# Side-chain swaps in a minibinder against an actinomycete MGMT family protein

Target, an MGMT family protein from Actinomycetes: MPDAAAELTIERVLCAVECIPIGRVVSYGDLAELVGTSARRVGAIMASAGPGVPWWRVVNASGRLPGHLVAEASRRWADEGTPAVDGRCVMSQARADLPRLAADHEARLAEWASPARDLTSSAVQ

Starting binder, 65 residues: NLSEFDERYLRGKELRELRKAFLPVYVAFDALAKAAKNGSPEIREAVERAAPYFEAIKRELKKPV

Co-folded model of the target and the binder:
Amino acid sequence: MPDAAAELTIERVLCAVECIPIGRVVSYGDLAELVGTSARRVGAIMASAGPGVPWWRVVNASGRLPGHLVAEASRRWADEGTPAVDGRCVMSQARADLPRLAADHEARLAEWASPARDLTSSAVQ
Amino acid sequence: NLSEFDERYLRGKELRELRKAFLPVYVAFDALAKAAKNGSPEIREAVERAAPYFEAIKRELKKPV
């Protein structure tokens, strides 16, 4: 049972993706720095577990996604008002405010780490 | 009409909620398993018996949607 740290890293990445505001994106490297892992590890996590989070908000440093995802990502960027041209996010305009993302991420992780609060809030209040 | 991507996104969100509920239980078991290495043979044996079930659940929750 040596895998708990690996599973916690996955959760920290997915939680951070859920914190990215509508109309904004981050790079795999931005997430890696935020979580304390590698951009390659973030990419692997997104490939395997990404369908359940706003995956179109995570792009490479050039603002791109793998080609088979570009059409769907472009539709979502247009819906959200994300600055993009020719299937590519304009990172200078679209990148999320990373300090704000880090704060929201920390708050969301703290909320998740207190499962007894959800159970007791219904029963106690 | 939901697209194929929309359907996978919705199914993925359901799986993600299950992962979020399971992960604290898995982390607690991992801590218990580590502590049990210095425990009685009975405790070590119980942990060894339970571990495959936790791994099977983890594996199911990591399957692609």

The binder's first helix lay across a largely helical site. Binder F5 and Y9 sat in a mostly nonpolar region around target G52, W55, W56 and L69, while R16 through L23 faced the acidic E7, E11 and E18 and the nearby W112. The second helix reached target E7 through K58 and K62.

All structures and interface effects described here were computed rather than measured. Each mutant was compared with the reference, the best design up to that point. Swaps always denote binder residues.

## 1. R16H/K20F

The predicted effect of R16H/K20F was negative. In the first helix, R16 had formed salt bridges with target E11 and E18, whereas histidine hydrogen-bonded only to E11 and stayed against L14. F20 still touched target E11 and W112 but lacked the lysine's backbone hydrogen bond to W112. Removing two positive charges beside an acidic patch may have been costly.

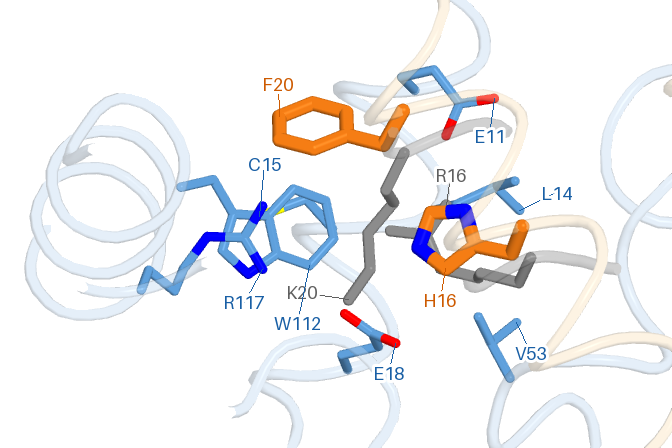
R16H/K20F near target E11, E18 and W112, with old side chains gray, new ones orange and target residues blue. Here and below, any dashes link polar atoms that lie close in one sampled model; the text goes by what most predictions agree on, which may be fewer bonds.

## 2. K13L/L23F

K13L/L23F was computed to be unfavorable. L13 only grazed target G52, where the lysine had rested. F23 kept the leucine's partners, target E7, L8, E11 and W112, but binder F5 lost target W55 and binder P24 lost W112. The bulkier ring may have shifted the helix.

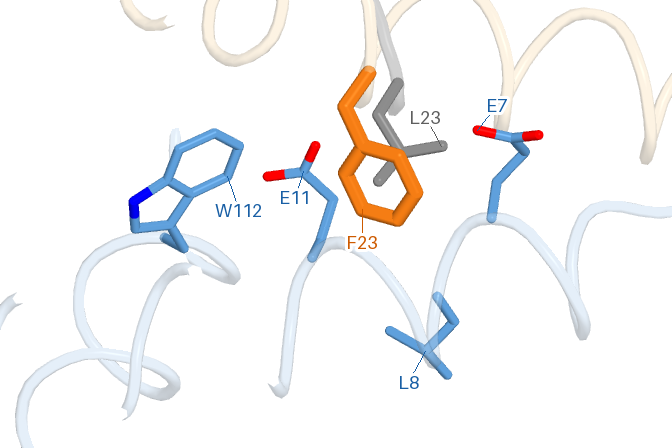
L23F among target E7, L8, E11 and W112.

## 3. S3Y/R16N/K58Y

S3Y/R16N/K58Y gave a predicted loss. Y3, in the opening loop, found no lasting partner, while Y58 added contact with target P2 and a hydrogen bond to E7. The short N16 bonded to the target G52 backbone and abandoned E11, L14 and E18, plausibly the main cost.

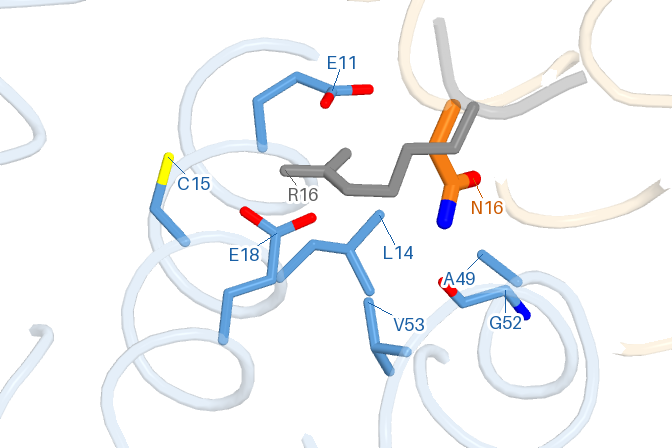
R16N with target E11, L14, E18 and G52.

## 4. R8K/K20Y

R8K/K20Y was also computed to be unfavorable. Either residue at position 8 merely brushed target P51. Y20 still hydrogen-bonded to the target W112 backbone but no longer lay against E11. As in mutant 1, an aromatic ring may have suited this acidic neighborhood less than a flexible lysine.

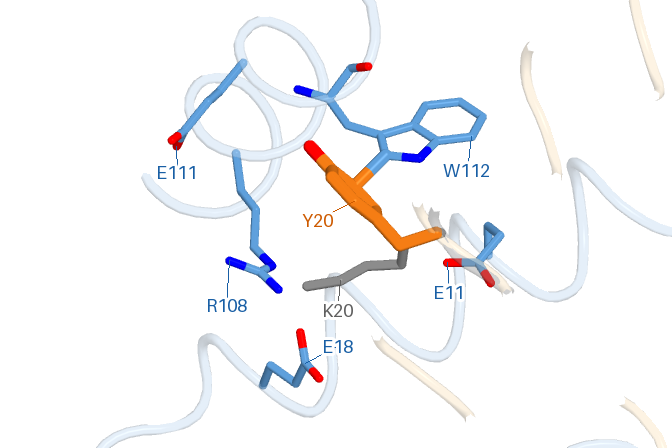
K20Y near target E11, R108 and W112.

## 5. D30L/K62F

D30L/K62F produced a predicted gain and became the reference. L30 lay against target P2 and D3, where the aspartate had touched A4. In the second helix, F62 gave up the lysine's salt bridge to target E7 but packed against both E7 and I10, and nearby binder P64 gained contact with target S48. Added nonpolar contact probably helped, although neither swap was tested alone.

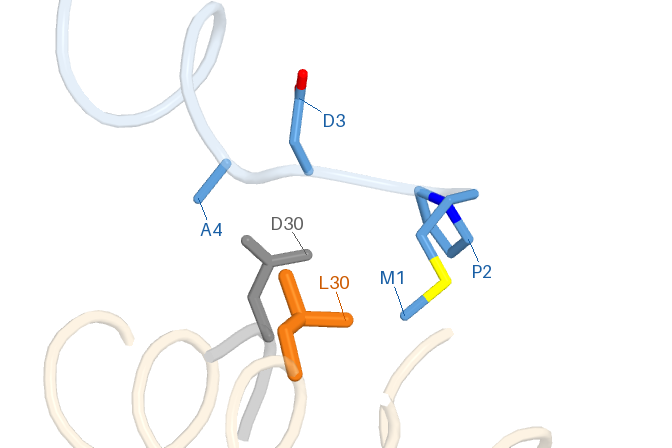
D30L beside target M1, P2, D3 and A4.

## 6. R8K/R16L

R8K/R16L caused a large predicted loss, and the mutant could not be placed reliably on the target. In the reference, R8 had rested on target P51 and R16 had bridged E11 and E18. Leucine can form neither salt bridges nor side-chain hydrogen bonds, making it a likely mismatch for these glutamates.

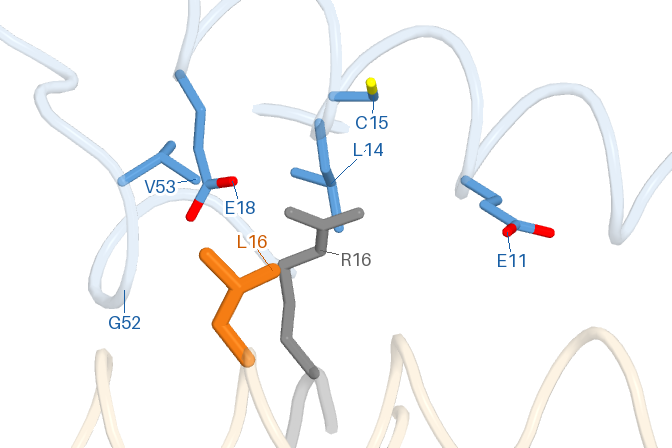
R16L near target E11, L14 and E18.

## 7. F5Q/V27W

The predicted effect of F5Q/V27W was strongly negative, with no dependable binding arrangement. F5 had nestled against target W55, L69 and E72, and V27 against target L8. Glutamine removed an aromatic ring from a largely nonpolar patch, while tryptophan may have been too large at position 27.

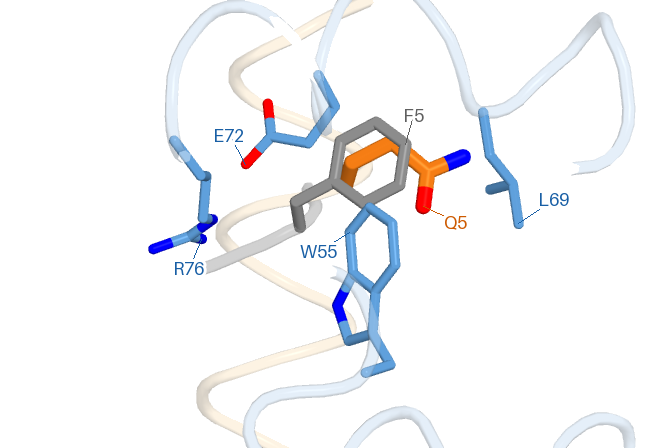
F5Q with target W55, L69, E72 and R76.

## 8. F5Y/L30M/K63R

F5Y/L30M/K63R was computed to be highly unfavorable. Y5 hydrogen-bonded to the target H68 backbone but lost W55. M30 moved from target P2 toward A4, and R63, in the binder's tail, made no persistent contact. Binder F62 also lost target I10, so nonpolar packing appeared to suffer at both sites.

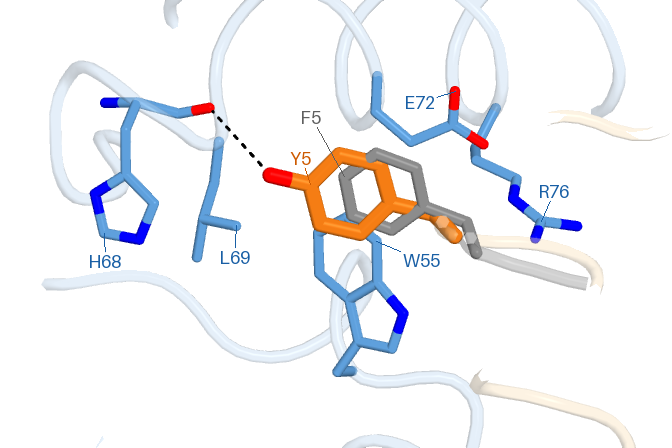
F5Y near target W55, H68, L69 and E72.

## 9. D6L/A33N

D6L/A33N brought a large predicted loss and left the binder's placement uncertain. D6 had paired with target R76 while lying close to the like-charged E72, and A33 had hardly reached target M1. Leucine may have been ill suited to the charged surroundings of position 6, though A33N could also have contributed.

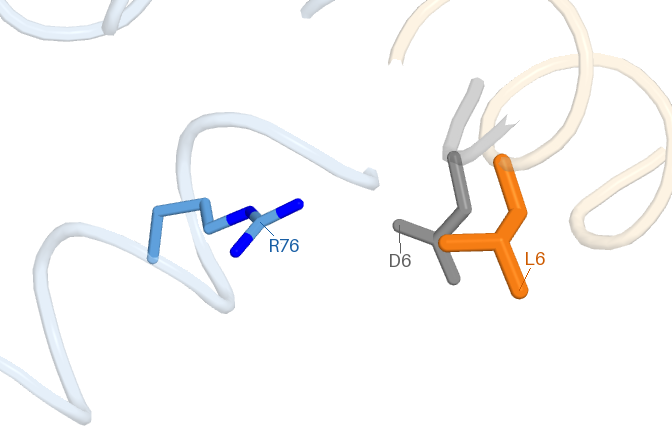
D6L beside target R76.

## 10. L23K/Y26V

For L23K/Y26V the predicted effect was strongly negative, and no reliable complex emerged. L23 had sat between target E7, E11 and W112, and Y26 had covered target A4. Despite the neighboring glutamates, position 23 may need a nonpolar side chain, and valine at 26 probably offered too little reach.

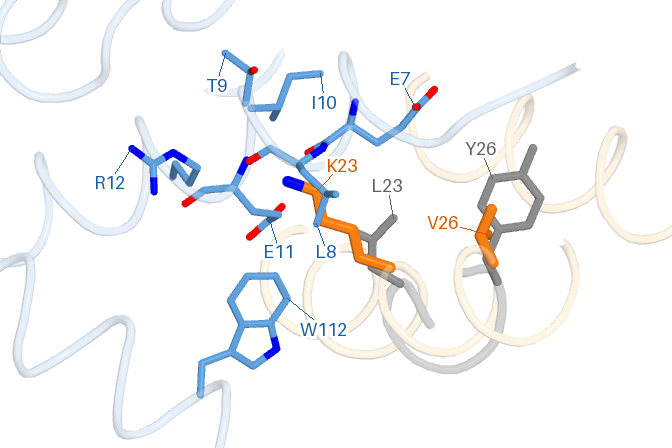
L23K/Y26V laid onto the earlier design's pose, near target E7, L8, E11 and W112.

## 11. F5Y/R16G

F5Y/R16G was computed to be very unfavorable, again without a trustworthy placement. Glycine removed the side chain that had engaged target E11, L14 and E18, and it also tends to destabilize helices. The tyrosine, as in mutant 8, added a hydroxyl where phenylalanine had met target W55 and L69.

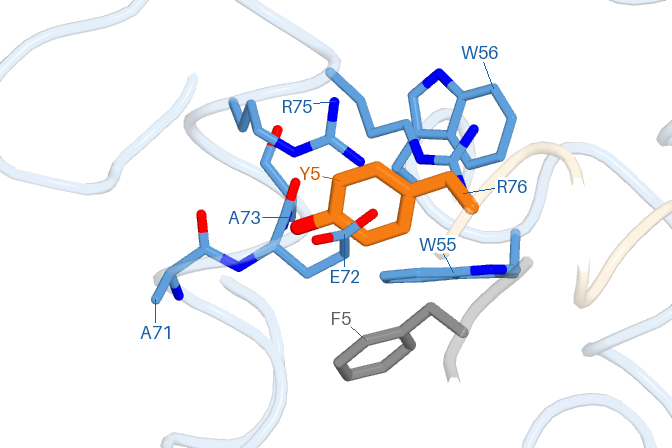
F5Y laid onto the earlier design's pose, near target W55, W56 and E72.

## 12. V27A/L30S/E55K

V27A/L30S/E55K yielded a predicted loss. A27 no longer reached target L8, and S30 exchanged the leucine's packing for a hydrogen bond to the target P2 backbone. Binder position 55 remained peripheral. Binder Y26, F29 and A33 gained contact with P2, apparently too little to offset the smaller side chains.

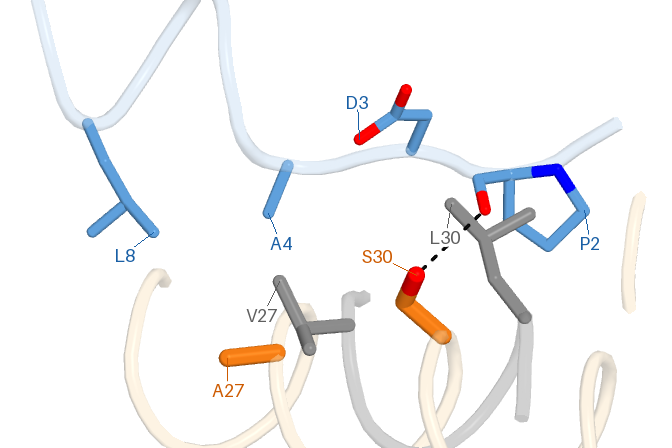
V27A/L30S with target P2, D3, A4 and L8.

## 13. K37N/E55A

The predicted effect of K37N/E55A was neutral, and the reference stood. Binder K37 and E55 had only skimmed target M1 and P2, respectively, and their replacements had no steady partners. Both positions seemed to contribute little.

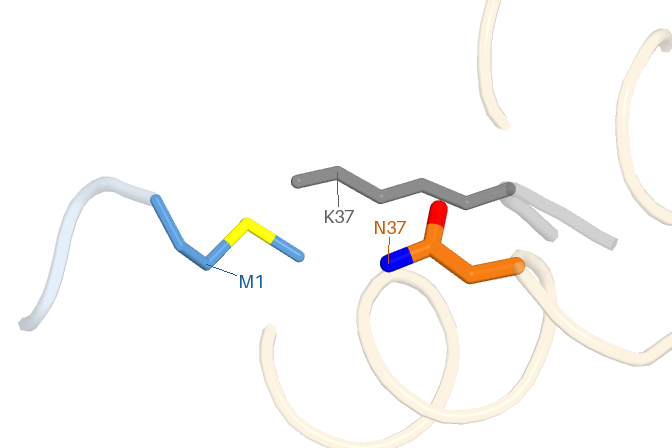
K37N with target M1.

## 14. R19Y/F62D

R19Y/F62D was computed to be unfavorable. Y19 traded the arginine's salt bridge with target E11 for a hydrogen bond to E7. D62 lost the phenylalanine's contacts with target E7 and I10, consistent with a short, negative side chain being unable to cover I10 and being repelled by the glutamates.

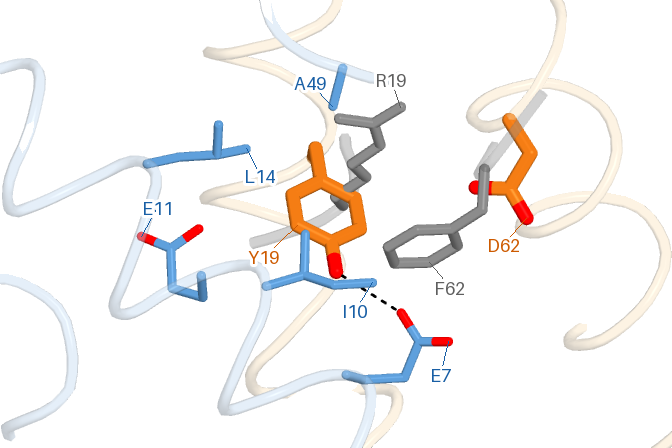
R19Y/F62D near target E7, I10 and E11.

## 15. K13Q/F62W/P64D

The predicted effect of K13Q/F62W/P64D was positive, and this mutant became the reference. W62 retained target E7 and I10 and added packing and a hydrogen bond with E11, as an indole's broad face and NH group allow. Q13 stayed on target G52, D64 loosened from target S48, and binder V65 settled against target I10 and A49. Binder R19 and K58 lost their salt bridges. Tryptophan was the likeliest contributor, but it was not isolated.

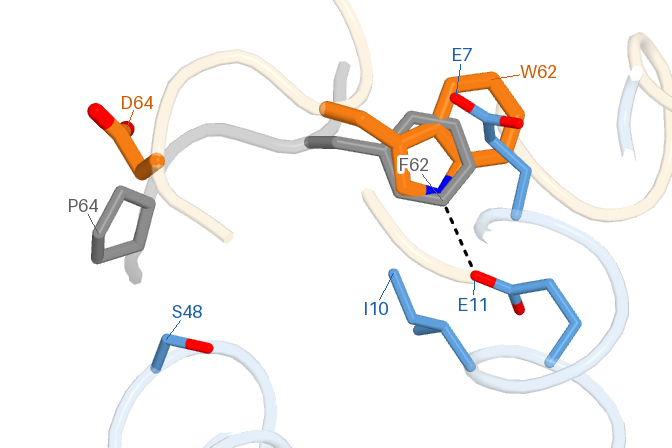
F62W/P64D with target E7, I10, E11 and S48.

## 16. R16M/K20N/W62K

R16M/K20N/W62K led to a large predicted loss, with no credible docked arrangement. The swaps removed R16's salt bridges to target E11 and E18, K20's salt bridge to E18, and the indole covering target I10. All three had engaged the acidic region, and their separate costs could not be resolved.

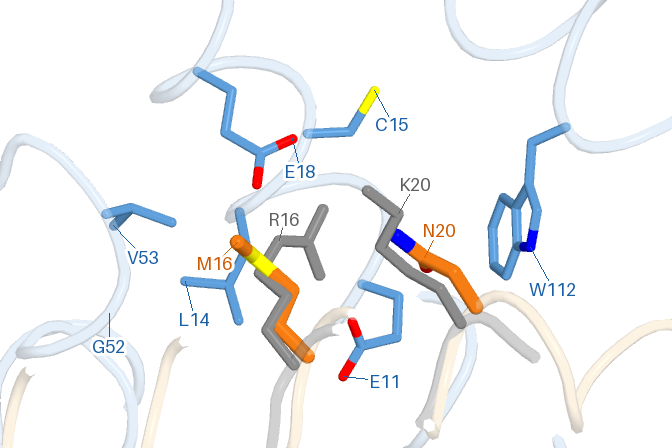
R16M/K20N laid onto the earlier design's pose, near target E11, E18 and W112.

## 17. R16H/P24A

R16H/P24A was computed to be favorable and was carried forward as the reference. H16 replaced the arginine's salt bridges with hydrogen bonds to both target E11 and E18, while still touching L14. In mutant 1, which also changed K20, histidine had reached only E11 of this pair. A24 made less contact with target W112 than proline had, but removing a mid-helix proline may have steadied the helix. Either swap could have supplied the gain.

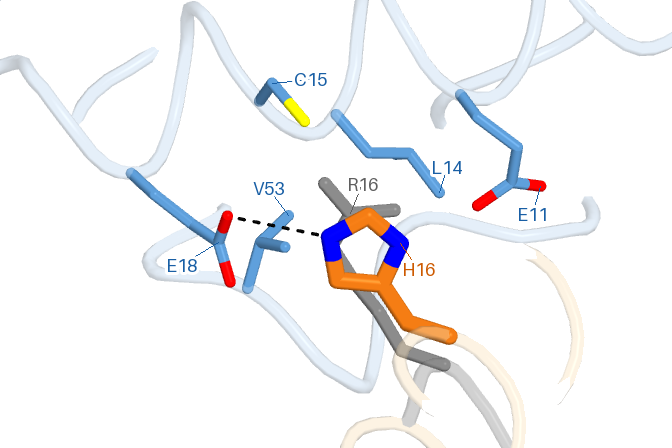
R16H with target E11, L14 and E18.

## 18. R8Q/K37R/K58R

R8Q/K37R/K58R made essentially no predicted difference and was not retained. Q8 drew back from target P51, and position 37 stayed off the interface. R58 gained a salt bridge with target E7 but lost the lysine's hydrogen bond to the D3 backbone, possibly an even exchange.

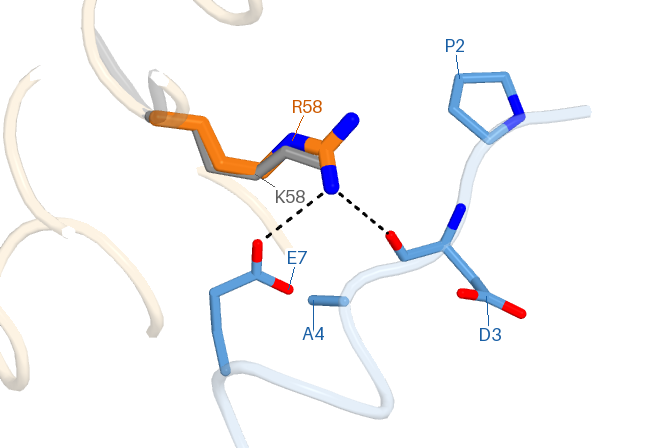
K58R near target D3 and E7.

## 19. D6N/E17Q

D6N/E17Q was computed to be neutral, leaving the reference unchanged. N6 gave up the salt bridge with target R76 but also shed the like-charge contact with E72, and Q17 relieved a similar one with target E18. These effects may have canceled. The salt bridge thus seemed dispensable, and its removal alone was unlikely to explain mutant 9.

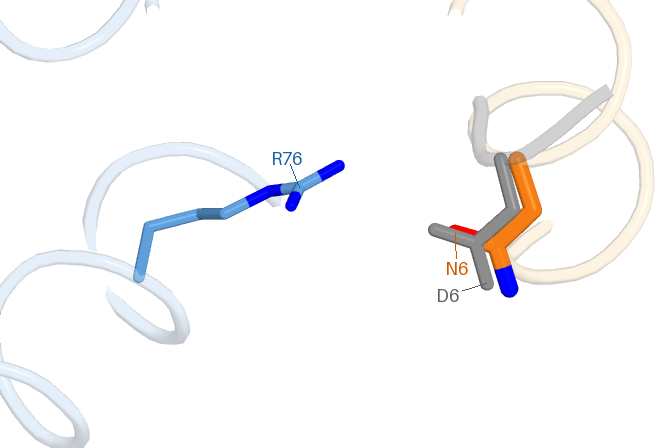
D6N beside target R76.

## The final design and the target's preferences

The best design overall was mutant 17: NLSEFDERYLRGQELHELRKAFLAVYVAFLALAKAAKNGSPEIREAVERAAPYFEAIKRELWKDV

It carried K13Q/R16H/P24A/D30L/K62W/P64D relative to the start. Its interface was confidently modelled and showed a large predicted gain over the starting binder.

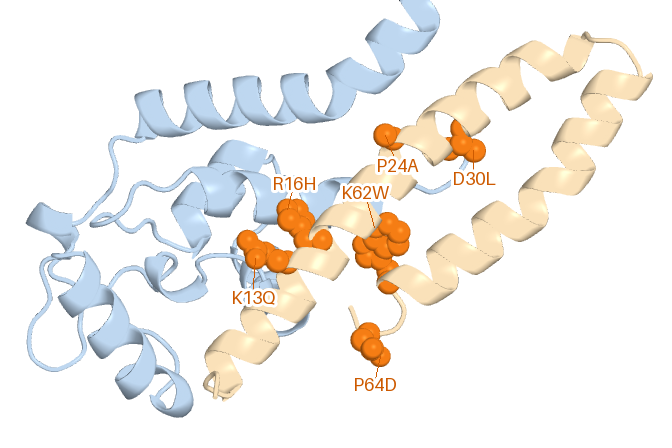
The final complex, with the target pale blue, the binder pale orange and side chains differing from the start as orange spheres.

Because the swaps came in groups, preferences at single positions remained inferences. The predictions favored nonpolar packing at several points: binder F5 against target W55 and L69, L23 among target E7, L8, E11 and W112, and Y26 over target A4. Binder Y9, against target G52, V53 and W56, was never varied. Leucine at 30 arrived with a gain, although it had no steady contact in the final model.

Around the target's glutamates, the predictions favored side chains that combine packing with hydrogen-bond donation. These were histidine or arginine at binder position 16, spanning target E11 and E18, lysine at 20 beside target W112, and tryptophan at 62, covering target I10 and bonding to E11. Salt bridges were not essential, as each gain came with the loss of some.

The predictions argued against glutamine or tyrosine at binder position 5, leucine at 6, nonpolar or short residues at 16, aromatic rings at 20, lysine or phenylalanine at 23, replacing V27 with a much larger or smaller residue, and charged residues at 62. The peripheral positions 37 and 55 appeared to offer little.